Nanobody mutations against a tRNA adenosine deaminase

The target was a tRNA adenosine deaminase from Actinomycetota.

Target sequence: MSYFAAAVARGSSGWTAAELDLAGAADIDEVADRLRDLDSEADVSLLFVESDDAYLAILRLDQGEDLRVFGSDSVFAEESRLGALLLGDIKAPALEIDDVTEPPAPVADDDEPPVTEPDIEPVGDPDLLADLGISAHQLLSLCAHEGLMPADVTAEVCQVIGCGDQVEELRE

Starting nanobody, numbered sequentially along the chain: QVQLVESGGGLVQAGGSLRLSCAASGSIERYIRMGWYRQAPGKQRELVAAISSSGKIKYADSVKGRFTLSRDNAKNTVYLQMNSLKPEDTAVYYCNVNIGRSYWGQGTQVTVSS

Co-folded model of the target and the binder:
């Protein structure tokens, strides 16, 4: 059972990144405290938690407050203590149907296969990165893509947000 | 959806007391955080008191010893007992519940005159 937890914080000089230690946290609110404490003056703080090459959770704080949480699959909360810590108190789904029911308009290509419904049950707020350039539909599509591991999703998301180099440095 | 209705605000002289209450519509069986925030004119909304899912209660340093957070599970209601009020406590007080994102009440005005 392994995980990678990368925190990024946006300040006046851009994004900074650090690994976040989740050991000993009693609940997700304590995880949020640790995220806040990395940079108490950041206007946006994000935490990406990748578990078992299968699950992704994302936490967001705005100016150290207003916690928003997304999980790629509610099964994470059922299968591990880490998943229960991060997602166990989230009432799924938090999405308004209007936020998710707008399928991508298919590009008018004959070669594109029909979009199939994903075999995951996302929880929380998939819209939490929309103002940073990742729509709820984009995030859900990345998480449902069978060819992508959580680390691939994090990399795609962070490249769009602008913190990709900082997060990749943590993996080395 | 969760709807929150606050009551108990008003005008009080310094040193006085108020008790805020927040009734939640629907059933809230699990939550990340539930409690009270406040916002004074020209300032950011700030935590006053909240309880986490593990039962830990946090208070802002400025209110410790004067404010007490409590919850009545039978009524699905959260209370903030505010004693020894100071003019600095003047703000709009908001009930908050987080279950993956925050839901907020309309806010109730507390004004402490000297």
């Amino acid at each position: 059972m392994s995980y990678f937890a990368a925190a990024v914080a946006r300040g006046s000089s851009g994004w900074t990144a650090a690994e976040l230690d989740l050991a000993g946290a009693a609940d997700i609110d304590e995880v949020a405290d640790r995220l806040r404490d990395l940079d108490s003056e950041a206007d946006v703080s994000l935490l990406f938690v990748e578990s078992d090459d299968a699950y992704l959770a994302i936490l967001r704080l705005d100016q150290g407050e207003d916690l928003r949480v997304f999980g790629s699959d509610s099964v994470f909360a059922e299968e591990s203590r880490l998943g229960a810590l991060l997602l166990g108190d989230i009432k799924a789904p938090a999405l308004e149907i209007d936020d998710v029911t707008e399928p991508p308009a298919p590009v008018a290509d004959d070669d594109e296969p029909p979009v199939t419904e994903p075999d995951i049950e996302p929880v929380g707020d998939p819209d939490l990165l929309a103002d940073l350039g990742i729509s709820a539909h984009q995030l859900l599509s990345l998480c449902a893509h069978e060819g992508l591991m959580p680390a691939d999703v994090t990399a795609e998301v962070c490249q769009v947000i602008g913190c990709g180099d900082q997060v990749e440095e943590l993996r080395e | 959806q969760v709807q929150l209705v606050e009551s108990g605000g008003g005008l009080v002289q310094a040193g006085g007391s108020l008790r805020l209450s927040c009734a939640a519509s629907g059933s809230i069986e699990r939550y990340i955080r539930m409690g009270w925030y406040r916002q004074a004119p020209g300032k950011q909304r700030e935590l006053v008191a909240a309880i986490s899912s593990s039962g830990k209660i946090k208070y802002a340093d400025s209110v410790k010893g004067r404010f007490t957070l409590s919850r009545d599970n039978a009524k699905n209601t959260v209370y903030l007992q505010m004693n020894s009020l100071k003019p600095e406590d003047t703000a709009v007080y908001y009930c908050n519940v987080n279950i993956g994102r925050s839901y907020w009440g309309q806010g109730t005005q507390v004004t402490v005159s000297s």

Structures and outcomes were computed rather than measured, so every statement about binding is a prediction from a modelled interface.

Round 1. The starting binder, serving as the reference, received S52G in CDR2 and G100Y in CDR3. S52 had hydrogen-bonded to target D27 and rested against D29, while G100 had formed a backbone hydrogen bond with target V69. The variant ranked lower and was dropped. Y100 kept that bond and reached target I90, A92, G124 and D125, but G52 only grazed D27, and binder I99 lost its hold on target K91. These losses probably outweighed the added packing.

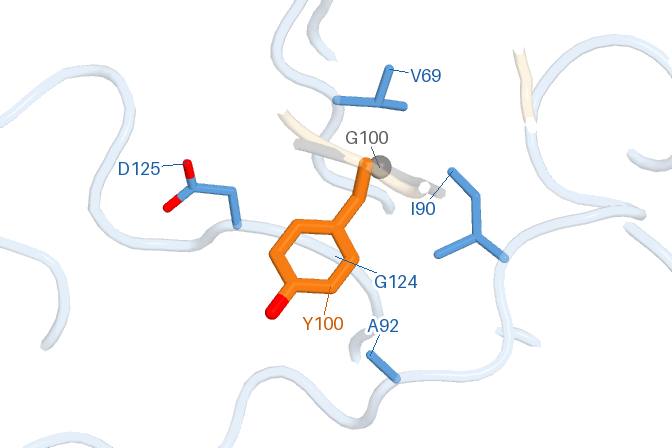
G100Y near target V69, I90, A92, G124 and D125, with the old side chain gray, the new one orange and target residues blue. These views use one predicted model apiece and draw its polar contacts as dashes; the text follows the consensus of the predictions, so the two can differ.

Round 2. I32R in CDR1 was paired with I99Y in CDR3. I32 had lain against target I28 and L67, and I99 had met target K91 through packing and a backbone hydrogen bond. The modelled interaction became much weaker, and the reference stood. No reliable pose emerged. A charge among nonpolar side chains was a plausible cause, although the tyrosine could have contributed.

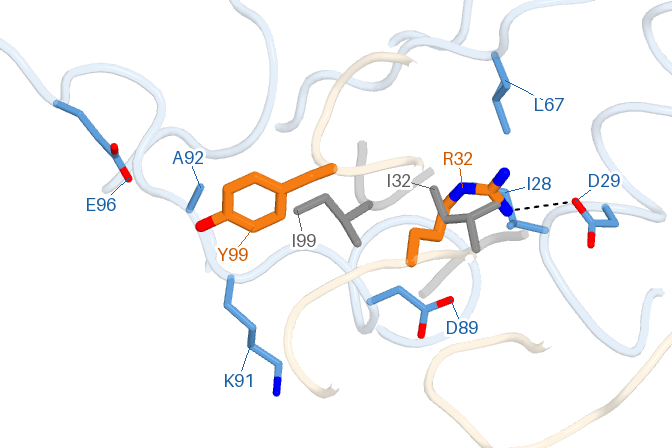
I32R and I99Y near target I28, L67, D89 and K91.

Round 3. Y31F in CDR1 accompanied I99Q. Y31 had only brushed target D89, whereas I99 had engaged target K91. The pair ranked higher and became the reference. F31 gained a backbone hydrogen bond with D89, Q99 preserved the contacts with K91, and binder R30 lost its bond to target G88. The backbone may have settled better against this target loop, but neither mutation could be credited alone.

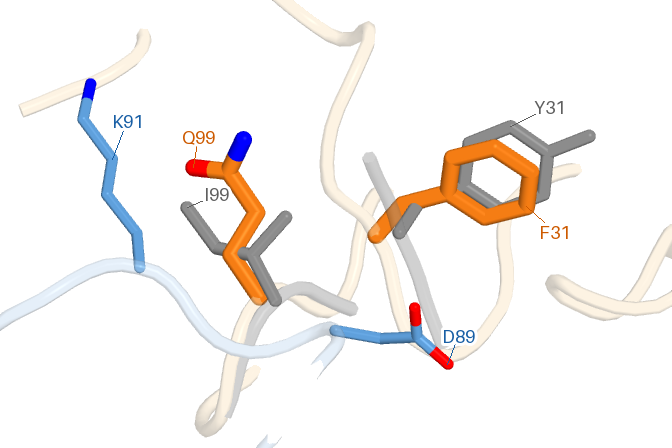
Y31F and I99Q beside target D89 and K91.

Round 4. F31P removed the residue bonded to the backbone of target D89, and K56L in CDR2 removed a salt bridge to target E30. The combination was computed to be strongly unfavorable and was discarded. Its placement was uncertain, but proline lacks a backbone NH and restricts loop shape, and leucine cannot pair with a carboxylate. Either could have mattered.

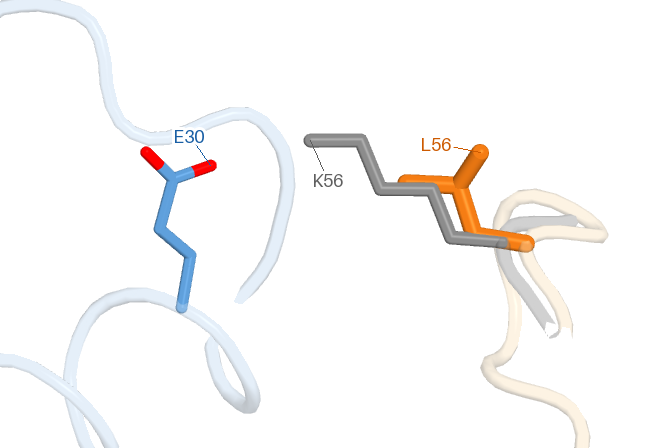
K56L near target E30, with the variant overlaid on the earlier design's pose.

Round 5. The mutations were I32F and, in CDR3, S102L. In the reference, I32 sat among target I28, L67 and I90, and S102 lay at the edge of contact with target D66. This design ranked far lower and was not kept. The model could not place it dependably. The ring may have fitted the nonpolar patch poorly, and leucine offered little to an aspartate.

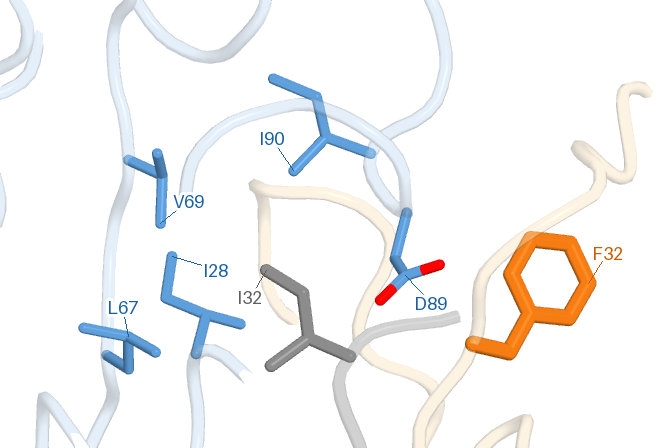
I32F among target I28, L67, V69 and I90, superimposed on the earlier pose.

Round 6. I32S altered the same contact with target I28, L67 and I90, while G100L replaced the glycine bonded to target V69. A much weaker modelled interaction left the reference unchanged. With no trustworthy pose, the cause could only be inferred: serine offered little nonpolar surface, and leucine may have crowded the backbone pairing.

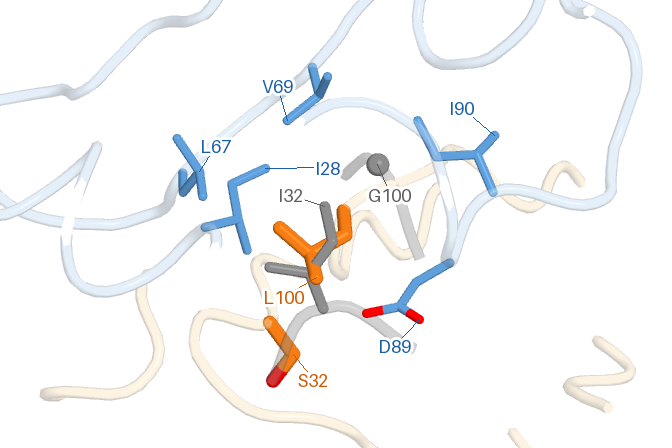
I32S and G100L near target I28, L67, V69 and I90.

Round 7. I32V shortened the side chain facing target I28, L67 and I90, and N98M in CDR3 replaced an asparagine hydrogen-bonded to the backbone of L67. The variant ranked far lower and was set aside. Its binding mode was unresolved. Methionine could not reproduce the amide's hydrogen bonding, so the result did not show that valine alone was harmful.

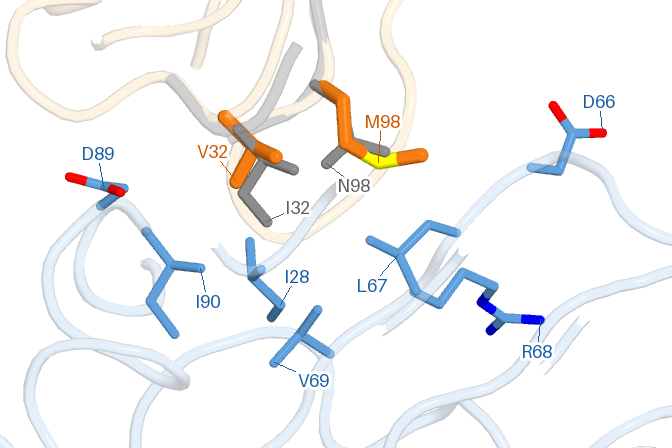
I32V and N98M near target I28, L67 and I90, overlaid on the earlier pose.

Round 8. S52F and G100M enlarged two small residues, the first in contact with target D27 and D29, the second bonded to target V69. Together they were computed to be highly unfavorable, and neither was retained. No convincing arrangement was found. Phenylalanine removed a hydroxyl beside acidic residues, and extra bulk at either position may have hindered approach.

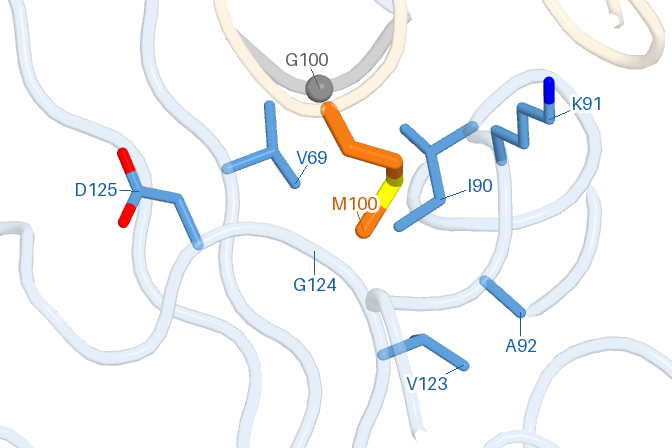
G100M near target V69, I90 and G124, superimposed on the earlier pose.

Round 9. I32F, at the patch of target I28, L67 and I90, was now combined with R101N in CDR3. R101 had made only marginal contact with target L67 and D125. The modelled interaction weakened sharply, and the reference remained. The pose was again unreliable. Sharing I32F with round 5 cast suspicion on the phenylalanine, though losing a positive charge near D125 could also have hurt.

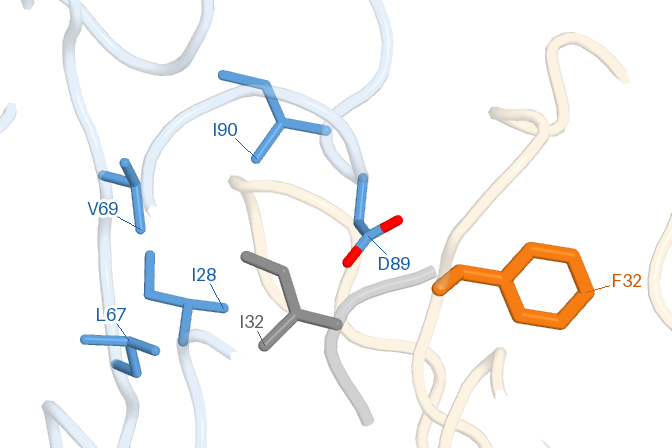
I32F near target I28, L67 and I90, overlaid on the earlier pose.

Round 10. R33K in CDR1 came with S53T in CDR2. R33 had formed a salt bridge with target D29 while lying near target R36, and S53 had nestled against target D89 with a hydrogen bond. The pair ranked far lower and was abandoned. K33 kept the salt bridge and T53 the hydrogen bond, but T53 no longer packed against D89, binder F31 lost its bond to D89, and binder I32 lost contact with target L67. Even conservative replacements seemed to disturb the surrounding fit.

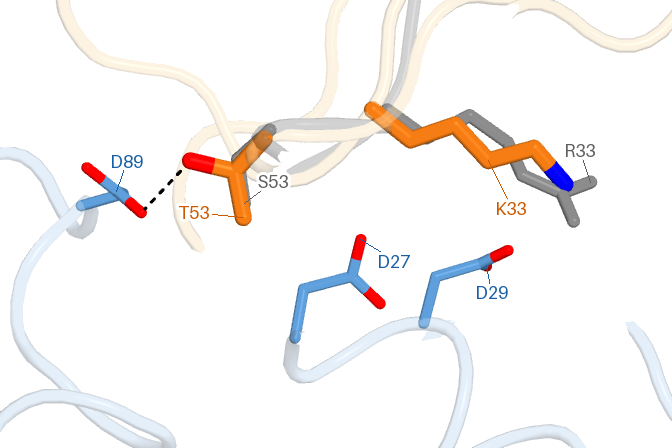
R33K and S53T near target D27, D29 and D89.

Round 11. F31G and G100N changed residues whose backbones had hydrogen-bonded to target D89 and V69, respectively. The result was computed to be very unfavorable, so the reference was kept. The complex could not be modelled with confidence. Glycine may have loosened CDR1, or asparagine may have brought a polar group too near target I90.

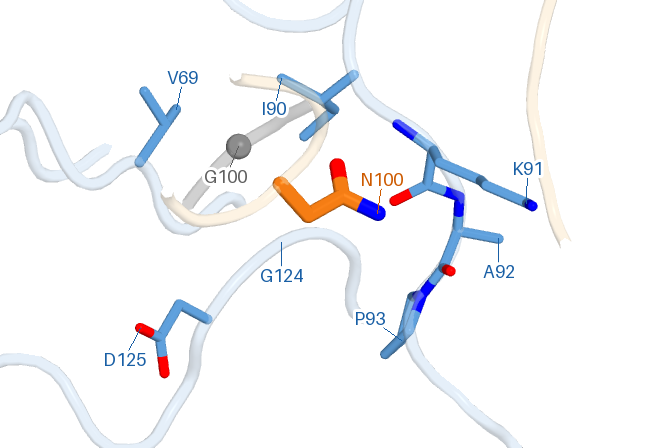
G100N near target V69, I90 and G124, superimposed on the earlier pose.

Round 12. M34L changed a CDR1 residue without persistent target contact, and G100A added a methyl group to the residue bonded to target V69. The modelled interaction grew stronger, and this design became the reference. A100 kept the bond and packed against target I90 and G124, while L34 still made no lasting contact. Binder R30 regained its bond to target G88, although F31 and Q99 lost their backbone bonds to target D89 and K91. A methyl probably filled space without the disturbance of larger groups, but an indirect effect of L34 remained possible.

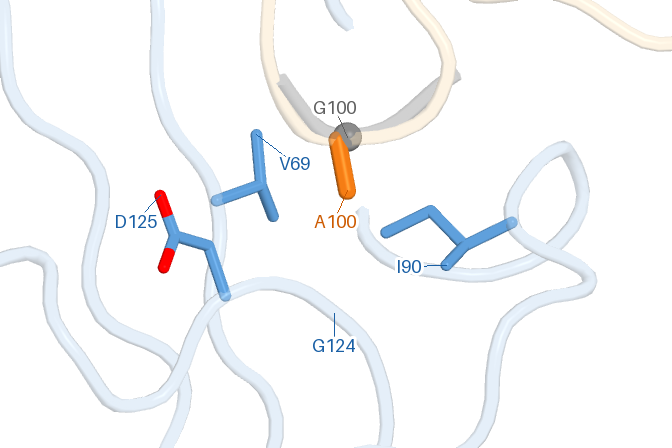
G100A near target V69, I90, G124 and D125.

Round 13. I32Y was paired with S53K. I32 by then touched target I28, L67, V69 and I90, and S53 hydrogen-bonded to target D89. The variant ranked far lower and was not adopted. Y32 exchanged contact with I90 for D89, and K53 formed a salt bridge with D89. Binder R30, N98 and Q99 gained contacts, while S54 lost its contact with target A26. These changes did not readily explain so large a decline.

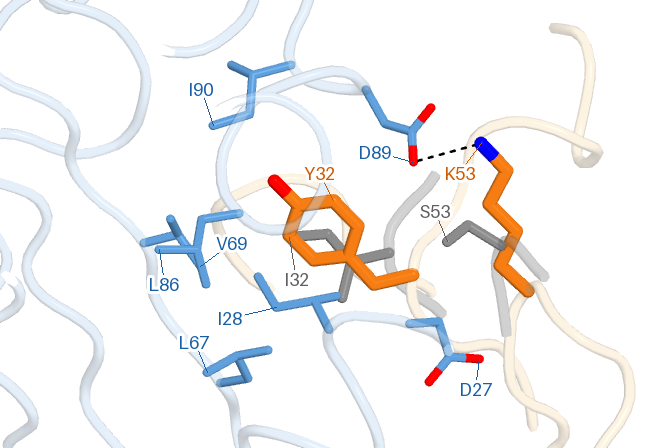
I32Y and S53K near target I28, L67, V69, D89 and I90.

Round 14. R30L in CDR1 accompanied S52T. R30 had hydrogen-bonded to the backbone of target G88 but also lain against the positively charged K91, and S52 had contacted target D27 and D29. The mutations were computed to be favorable and were carried forward. L30 only skimmed G88, D89 and K91, T52 retained the serine's contacts, and binder K58 no longer sat close to target R36. Relief of charge repulsion was a likely reason, though the threonine's share was unknown.

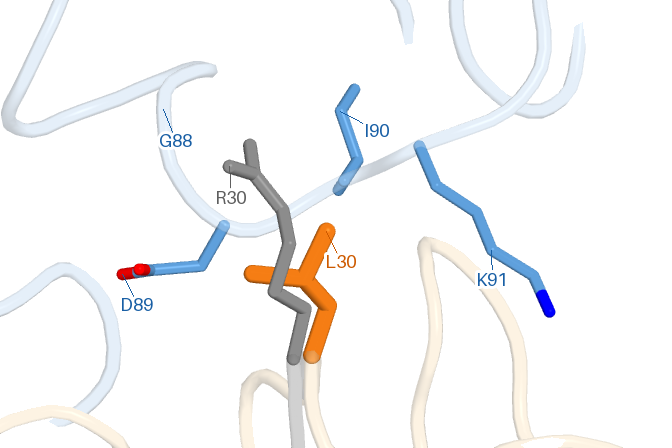
R30L beside target G88, D89, I90 and K91.

Round 15. S27T in CDR1 changed a residue in faint contact with target K91, and S53G removed a side chain that had touched and hydrogen-bonded to target D89. The modelled interaction became far weaker, and the reference held. No dependable pose was obtained. Losing the serine at 53 seemed the likelier cause, since the threonine and lysine variants had also fared poorly.

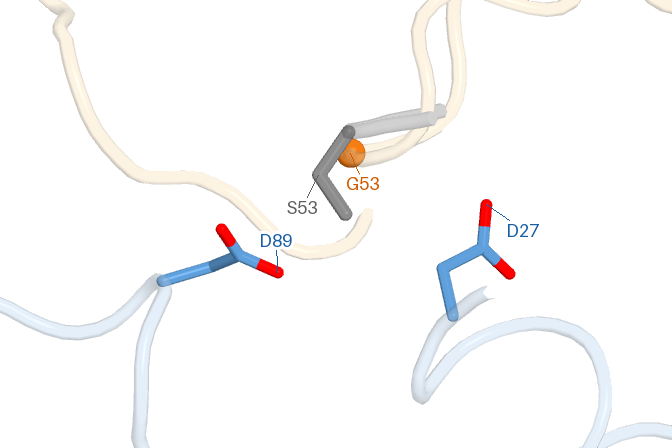
S53G near target D27 and D89, overlaid on the earlier pose.

The best design came from round 14 and carried R30L, Y31F, M34L, S52T, I99Q and G100A. It ranked far higher than the starting nanobody and had a confidently predicted interface.

Final sequence: QVQLVESGGGLVQAGGSLRLSCAASGSIELFIRLGWYRQAPGKQRELVAAITSSGKIKYADSVKGRFTLSRDNAKNTVYLQMNSLKPEDTAVYYCNVNQARSYWGQGTQVTVSS

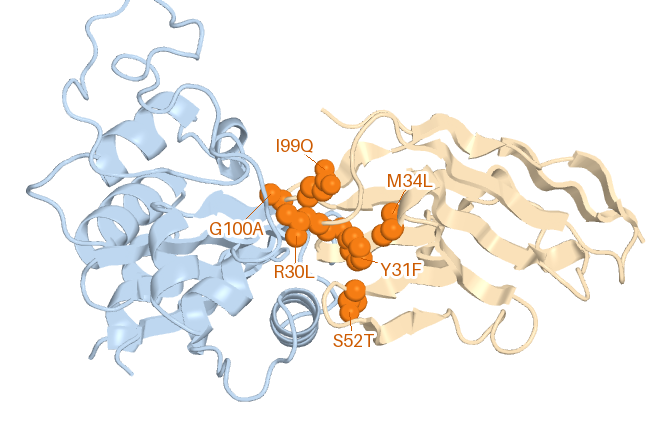
The final complex, with the target pale blue, the binder pale orange and side chains that differ from the start shown as orange spheres.

The predictions favored a closely fitted nonpolar center with polar contacts around it. Binder I32 lay against target I28, L67, V69 and I90, and every variant replacing it ranked far lower. A100 supplied a small side chain beside target I90 and G124 and a backbone bond to the strand residue V69, while the amide of N98 held the backbone of target L67.

The target's acidic residues suited small hydroxyl groups and positive charges. Binder T52 and S54 hydrogen-bonded to D27, and S53 to D89. Binder R33 and K58 paired with the helix residue D29, K58 also with D33, and framework R45 with D66, while R101 rested against D125.

The predictions argued against replacing I32, R33 or S53, placing anything larger than alanine at 100, removing the hydroxyl at 52, using proline or glycine at 31, or keeping a positive charge at 30 beside target K91. Because mutations always came in pairs, each of these preferences remained an inference.